User: My target is the copper resistance protein CopC from Methylobacteriaceae: MRFLLRPVALAAVLAFASPSLAAGPNGGQTTVADGHPIEFVATDTGVTFFVTGEDGKPAETAGLSAKAFVQAGGKTETLTLKPAAPNKLVADLKAPMPSGAKVVLSTKVHGHNIQARFEKQ

My starting nanobody is: QWQLVESGGGLVQAGGSLRLSCTASGFTVSSFLVGWYRQTAGNEREWVAFILRNGTTLYADSVKGRFTISRDNAKNTVYLQMNSLKPEDTAVYYCATYRSRPPYHKSWGQGTPVTVSS

Predicted structure:
Amino acid sequence: MRFLLRPVALAAVLAFASPSLAAGPNGGQTTVADGHPIEFVATDTGVTFFVTGEDGKPAETAGLSAKAFVQAGGKTETLTLKPAAPNKLVADLKAPMPSGAKVVLSTKVHGHNIQARFEKQ
Amino acid sequence: QWQLVESGGGLVQAGGSLRLSCTASGFTVSSFLVGWYRQTAGNEREWVAFILRNGTTLYADSVKGRFTISRDNAKNTVYLQMNSLKPEDTAVYYCATYRSRPPYHKSWGQGTPVTVSS
């Protein structure tokens, strides 16, 4: 239980818990983060984020380092995401993500931070 | 040098319509991702609609079917047609452009207030 007490991240999640979302083409939720449409899909065994470029085409994720922060029931878990071609970031789940969980994707693309917020349905 | 000017906001009764305009100068709107955000008091800005460089449009679920974003390249202008307005649509509406590759760029307009009375 040694998190570094980063109140900025926690305060941002609490202050803005209801992000704008749209149904995505892969059955998930789409939001727009710093000009990037990003779709979040969760199954009982994994999560996938699909990243779209500003040109409307898949944005390559190869070589990206990304994390997803999942807050549920007063706990925060961190998933380390791996790229999957061409435009996906993926992680396995040990247990299904609860409905209502707050999810924040954090990654850096071409030196530019992207943080996208979702709420698991 | 780059400027975005929103117009078209105002007071309207629930069920009414407004068309917002976002006119750009110093750059071409078709060369950037362009979108609309809105902000209510005490909250951060939330995205409403985007048009991508290839013309693909995205809408937040809260406005889908009621709002339409469009682009007129000859006028260097992006529009937000807002139909079937609800009191919940009351906000300041902002136009924004983005460039996610070097040189990175993020610009906002000044905002245009929209009030929907019941």

How does it sit?

Advisor: The structures here are computed, so read every effect on binding as a prediction, not a measurement. Numbering runs sequentially along each chain, without an antibody scheme.

The binder's framework residues Trp47 and Asp61 hydrogen-bond to the target's Ser20 to Ala23 stretch. In CDR2, Phe50 meets target Val32, while Leu52 and Leu58 rest against target Pro37. All three CDRs approach the target's acidic Glu54 and Asp55 loop. In CDR3, Tyr104 lies against target His110 and His112, and Lys106 pairs with target Asp34.

User: What happens on changing binder serine 31 to aspartate and tyrosine 98 to phenylalanine?

Advisor: This mutant is superior by the score and becomes the running best. In CDR3, Phe98 covers target Asp34 and Gly35 as tyrosine does, suggesting the hydroxyl is dispensable. CDR1 position 31 has no lasting contact either way. Binder Arg101 gains a salt bridge to target Glu54, while binder Glu46 and Ser100 each lose a hydrogen bond. Neither change can be credited alone.

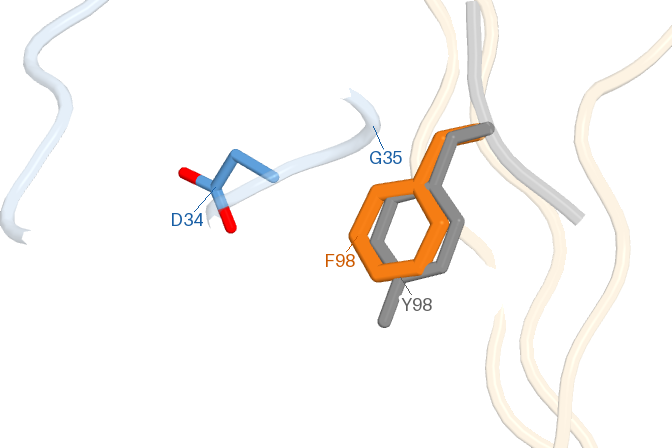
Tyrosine 98 to phenylalanine, with the old side chain gray, the new one orange, and target Asp34 and Gly35 blue. Here and below, any dashes link polar atoms that lie close in one sampled model; only those that persist from model to model count as bonds in the text.

User: And arginine 53 to glutamine with leucine 58 to phenylalanine?

Advisor: That is inferior by the score. Gln53 keeps the backbone hydrogen bond to target Glu54 but loses the salt bridge arginine makes there in the running best. Phe58 retains target Pro37 and adds Thr30, so the lost charge may outweigh the extra packing.

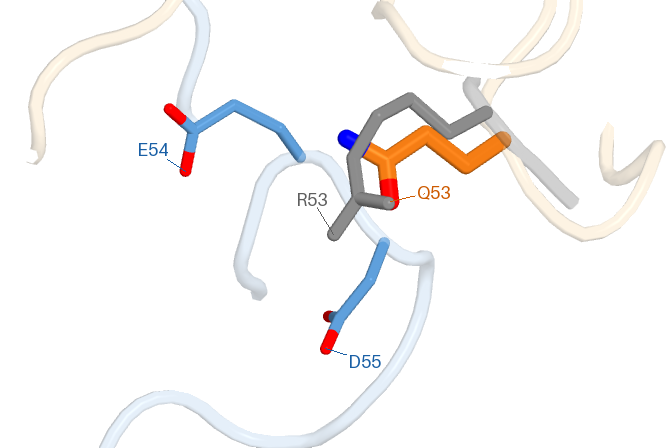
Arginine 53 to glutamine, beside target Glu54 and Asp55.

User: What about serine 100 to histidine and tyrosine 104 to serine?

Advisor: By the score it is far inferior, and no reliable binding arrangement emerges. In the running best, Ser100's backbone bonds to target Glu54 and Tyr104 leans on target His110. Histidine may crowd the first site, while serine removes the ring from the second.

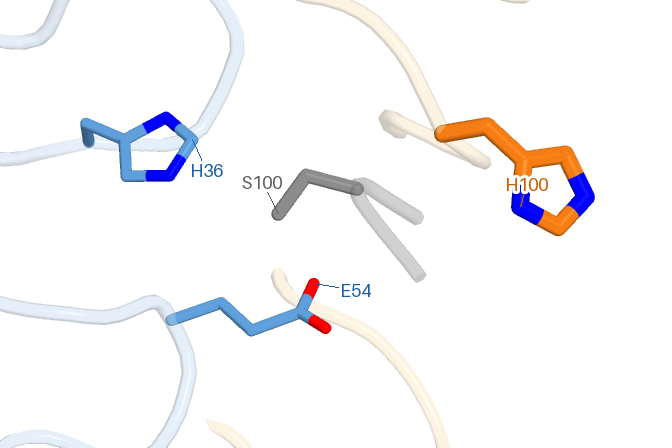
Serine 100 to histidine, overlaid on the earlier pose near target His36 and Glu54.

User: Arginine 53 to phenylalanine, plus serine 100 to glycine?

Advisor: This mutant is also far inferior by the score, and its placement is uncertain. Both original residues engage target Glu54. Phenylalanine cannot pair with that charge, and glycine may loosen CDR3.

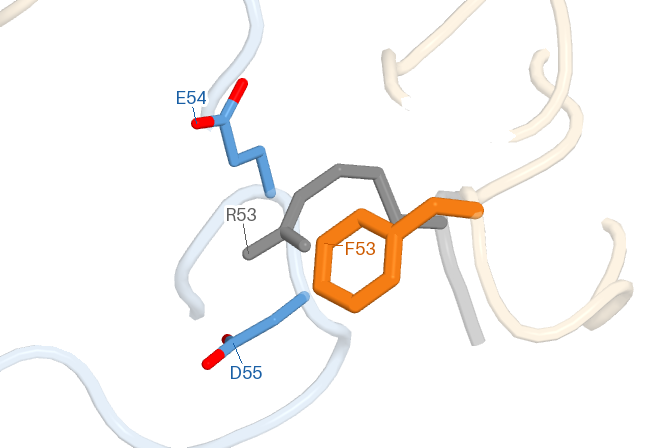
Arginine 53 to phenylalanine, overlaid on the earlier pose near target Glu54 and Asp55.

User: How do leucine 33 to threonine and proline 103 to asparagine fare?

Advisor: Together they are far inferior by the score, with no dependable pose. CDR1's Leu33 touches target Gly35 and Glu54. Binder Pro103 has no steady contact, though its rigid ring might shape CDR3. This pair cannot tell us which change is responsible.

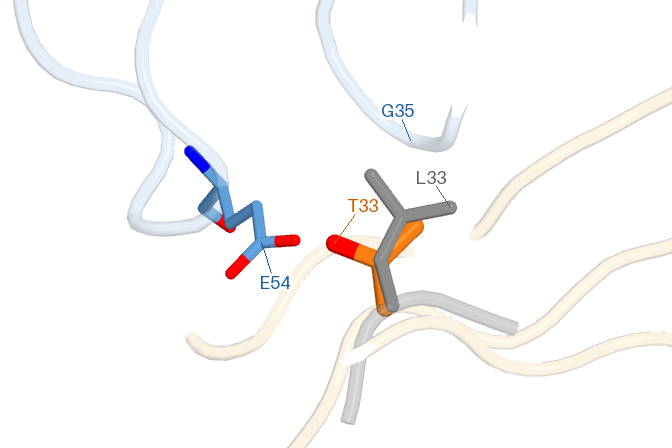
Leucine 33 to threonine, beside target Gly35 and Glu54.

User: What of phenylalanine 50 to tryptophan and arginine 101 to tyrosine?

Advisor: The result is far inferior by the score and cannot be placed with confidence. Tryptophan may be too bulky where Phe50 meets target Val32, and tyrosine cannot reproduce Arg101's salt bridge to target Glu54.

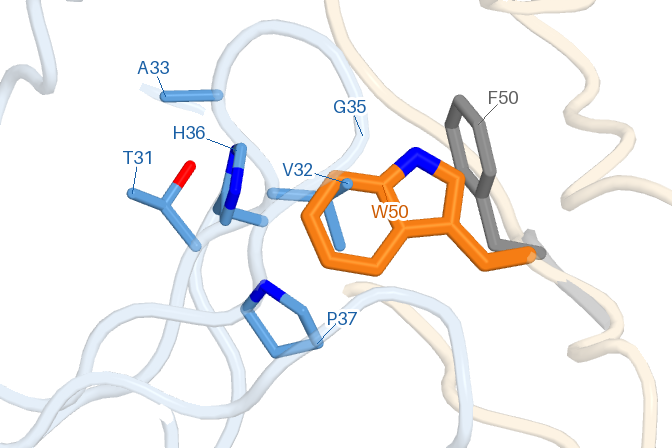
Phenylalanine 50 to tryptophan, overlaid on the earlier pose near target Val32, Gly35 and Pro37.

User: And phenylalanine 50 to alanine with tyrosine 104 to asparagine?

Advisor: It is inferior by the score. Ala50 only grazes target Val32, and position 104 trades target His110 for His112. The binder shifts, and Trp47 loses its hold on target Ser20. Binder Leu33 and Ser100 gain contacts, but the two larger side chains appear to seat the nanobody better.

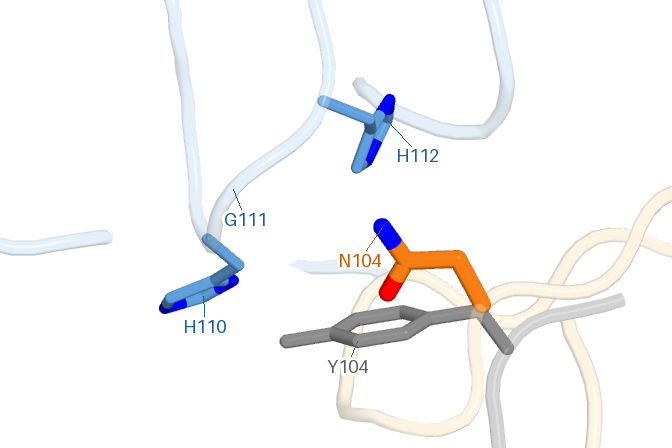
Tyrosine 104 to asparagine, beside target His110, Gly111 and His112.

User: Phenylalanine 50 to isoleucine and phenylalanine 98 to asparagine?

Advisor: This mutant is about level by the score, so the running best stays. Ile50 still meets target Val32, suggesting that contact needs no aromatic ring. Asn98 replaces packing with hydrogen bonds to target Glu54 and the Asp34 backbone. Binder Arg101 and Lys106 lose their salt bridges, however, so gains and losses may cancel.

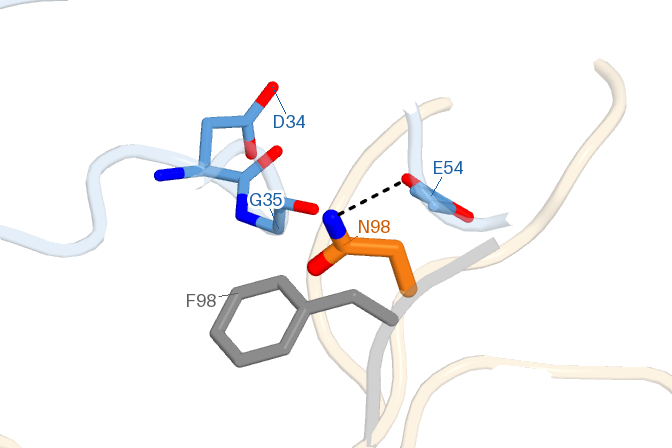
Phenylalanine 98 to asparagine, beside target Asp34, Gly35 and Glu54.

User: What about leucine 33 to threonine with serine 100 to threonine?

Advisor: The pair is superior by the score, and both changes carry forward. Thr33 only brushes target Gly35 and Glu54. Thr100 keeps its backbone bond to Glu54, adds a side-chain hydrogen bond there, and nestles against target Gly35, His36 and Glu54. Binder Pro102 also reaches target His110. Perhaps a smaller residue 33 lets CDR3 settle closer, although its earlier pairing with Asn103 shows that Thr33 guarantees nothing.

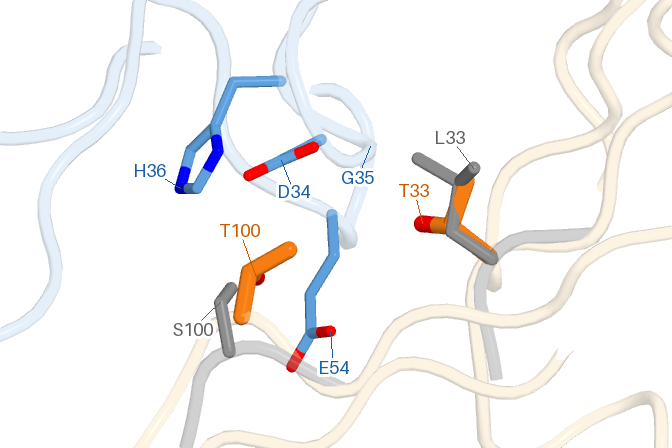
Serine 100 to threonine and leucine 33 to threonine, beside target Asp34, Gly35, His36 and Glu54.

User: How about phenylalanine 50 to arginine and arginine 99 to lysine?

Advisor: That mutant is far inferior by the score, without a trustworthy pose. Phe50 now covers target Val32 and Gly35, a nonpolar patch that probably suits a charge poorly. Binder Arg99 hardly reaches target Glu54, and lysine preserves its charge, making position 50 the likelier cause.

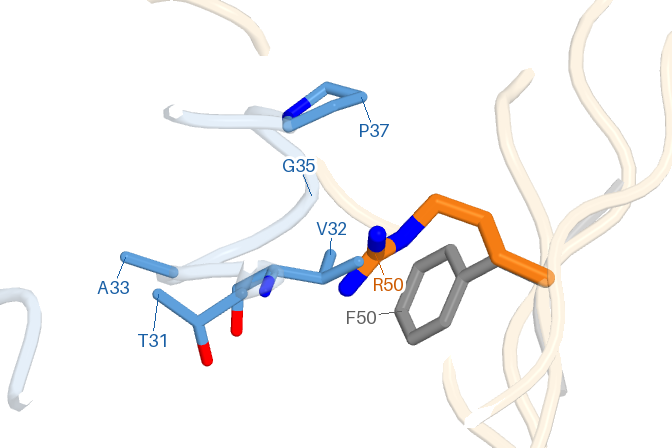
Phenylalanine 50 to arginine, overlaid on the earlier pose near target Val32, Gly35 and Pro37.

User: Threonine 33 to histidine, with tyrosine 104 to serine?

Advisor: By the score this is far inferior, and its placement is unresolved. Tyr104 bonds to target Val109's backbone and lies against His110 and His112, which serine is probably too short to match. Histidine also adds bulk near target Gly35 and Glu54.

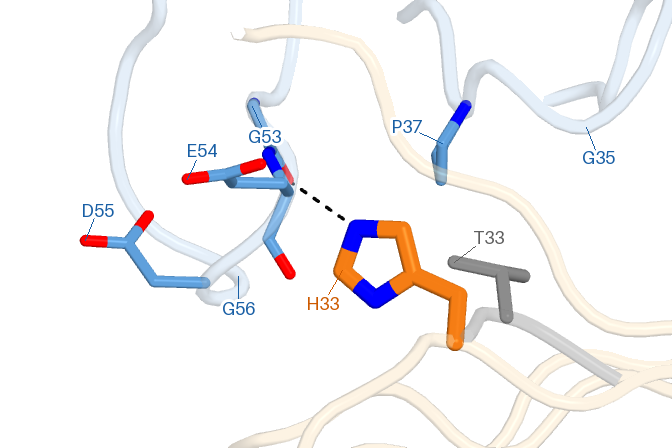
Threonine 33 to histidine, beside target Gly35, Pro37 and Glu54.

User: And threonine 100 to glycine with tyrosine 104 to arginine?

Advisor: Again the mutant is far inferior by the score, with no convincing arrangement. Glycine removes the side chain that meets target Gly35, His36 and Glu54. Flexible, charged arginine may be a poor substitute for a ring against the target's histidines.

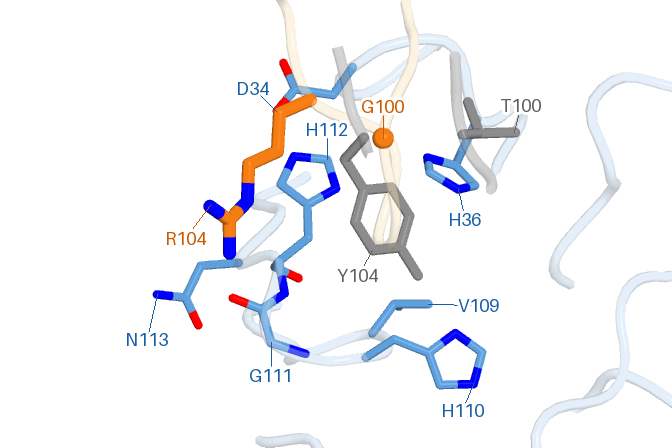
Tyrosine 104 to arginine and threonine 100 to glycine, overlaid on the earlier pose near target His36, His110 and His112.

User: What do arginine 101 to histidine and lysine 106 to tyrosine do?

Advisor: They leave the design far inferior by the score and its pose in doubt. Arg101 rests against target Glu54, and Lys106 forms a salt bridge with target Asp34. Removing two positive charges plausibly worsens the match to this acidic surface.

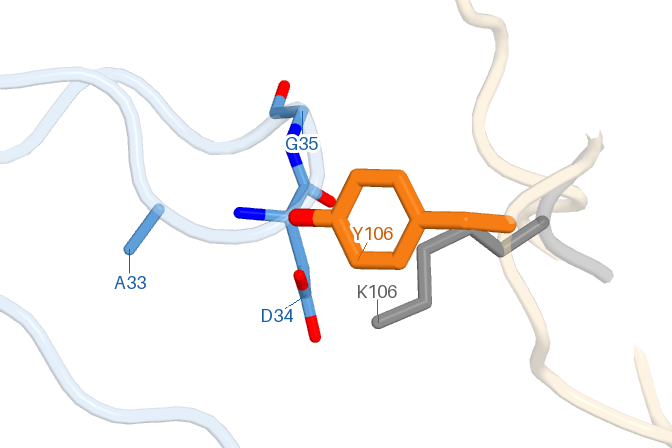
Lysine 106 to tyrosine, overlaid on the earlier pose near target Ala33, Asp34 and Gly35.

User: Threonine 33 to leucine and arginine 101 to glycine?

Advisor: This combination is far inferior by the score. Leu33 regains its packing against target Gly35 and Glu54, and binder Arg53 gains a salt bridge to target Asp55. However, Gly101 loses contact with target Glu54, and binder Phe50 leaves target Gly35. Glycine may also make CDR3 too mobile, since the contacts alone hardly explain so large a drop.

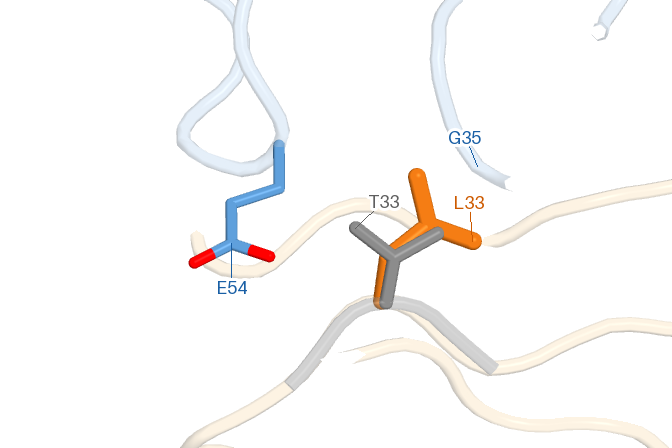
Threonine 33 to leucine, beside target Gly35 and Glu54.

User: What about valine 34 to alanine and threonine 100 to serine?

Advisor: Superior by the score, this mutant becomes the running best. Ser100 gives up threonine's packing but keeps both bonds to target Glu54, adding a hydrogen bond to target His36 and a backbone bond to His110. Binder Pro102 loses its contact with that last histidine. CDR1 position 34 has no lasting target contact before or after, so any contribution from it is presumably indirect.

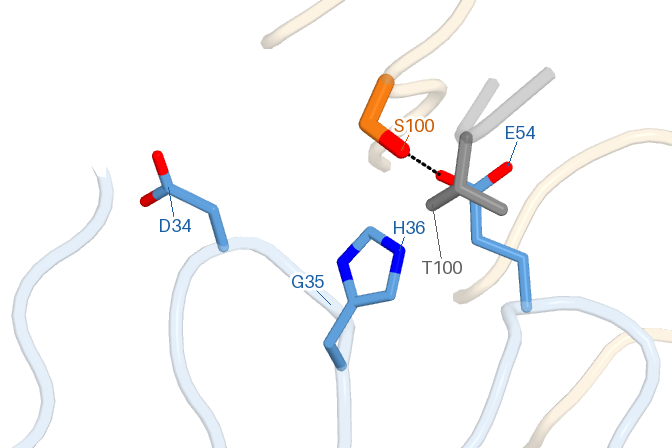
Threonine 100 to serine, beside target Asp34, Gly35, His36 and Glu54.

User: How do threonine 33 to aspartate and asparagine 54 to tyrosine fare?

Advisor: They are far inferior by the score, yielding no reliable pose. Thr33 now sits against target Glu54, which would probably repel aspartate. Binder Asn54 hydrogen-bonds to target Asp55's backbone, a close fit that tyrosine may disrupt.

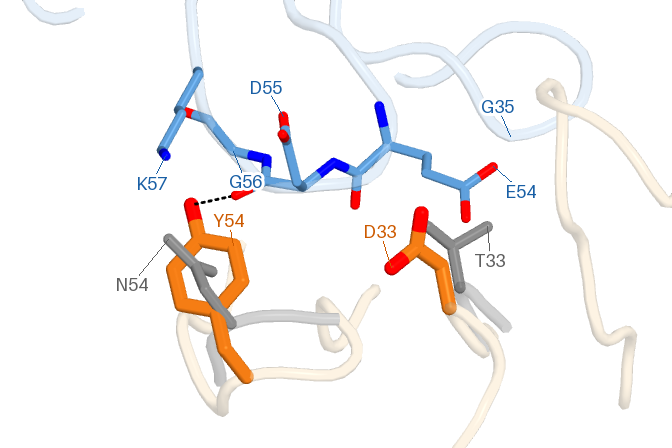
Asparagine 54 to tyrosine and threonine 33 to aspartate, beside target Gly35, Glu54 and Asp55.

User: And threonine 33 to glutamine with arginine 101 to glycine?

Advisor: That one is inferior by the score. Gln33 still touches target Glu54 and adds packing and a hydrogen bond to target Gly35's backbone. Gly101 bonds to Glu54 through its backbone but loses arginine's current contact with target His110. Losing the arginine may outweigh the added bonds.

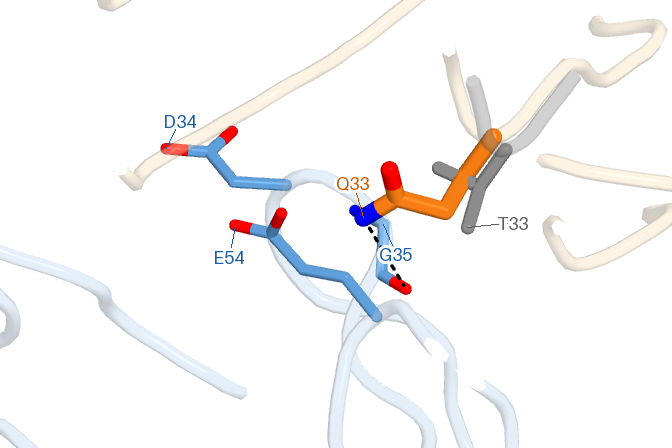
Threonine 33 to glutamine, beside target Asp34, Gly35 and Glu54.

User: Leucine 52 to asparagine, plus arginine 53 to lysine?

Advisor: By the score, the mutant is inferior. Leu52 fits against target Pro37 and Gly56, whereas Asn52 merely skims the acidic loop. Lys53 loses the backbone bond to target Glu54 and most of arginine's packing, and binder Trp47 loses two hydrogen bonds. Preserving charge seems insufficient when CDR2's fit loosens.

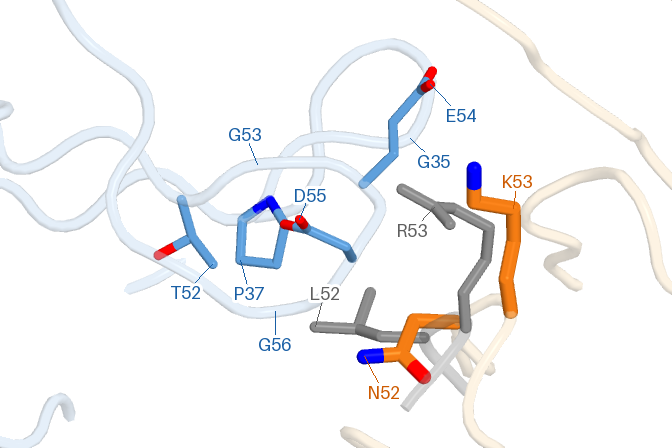
Leucine 52 to asparagine and arginine 53 to lysine, beside target Pro37, Glu54, Asp55 and Gly56.

User: Which design comes out best overall?

Advisor: It is this one: QWQLVESGGGLVQAGGSLRLSCTASGFTVSDFTAGWYRQTAGNEREWVAFILRNGTTLYADSVKGRFTISRDNAKNTVYLQMNSLKPEDTAVYYCATFRSRPPYHKSWGQGTPVTVSS

It carries serine 31 to aspartate, leucine 33 to threonine, valine 34 to alanine and tyrosine 98 to phenylalanine, with position 100 back to serine. It is far superior to the start by the score, and its predicted interface is moderately confident.

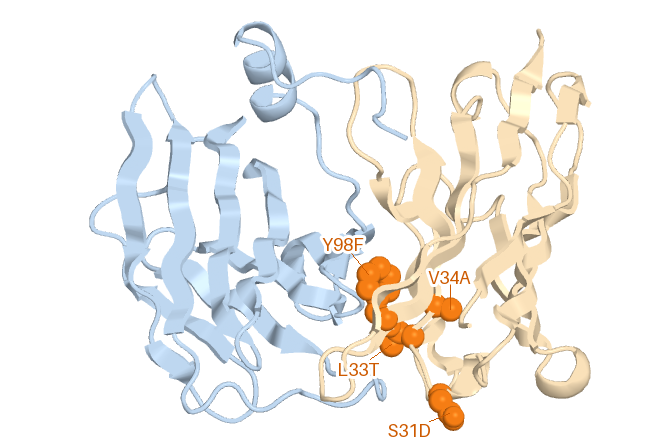
The final complex, with the target pale blue, the binder pale orange, and side chains that differ from the start as orange spheres.

User: So what does this target want from a binder?

Advisor: The changes come in pairs, so individual preferences are inferences. The predictions favor hydrophobic binder residues against target Val32 and Pro37: phenylalanine or perhaps isoleucine at 50, and leucines at 52 and 58. They also favor Phe98 over target Asp34 and Gly35, and Tyr104 against target His110 and His112. Binder Trp47 and Asp61 supply framework contacts, though no mutant tests them.

Around the target's acidic residues, they favor keeping binder Arg53, Asn54, Arg101 and Lys106, with threonine at 33 and a small hydroxyl side chain at 100. They disfavor mutants that swap these arginines for neutral residues, put an acid at 33, place tryptophan, arginine or alanine at 50, put glycine or histidine at 100, or remove the ring at 104.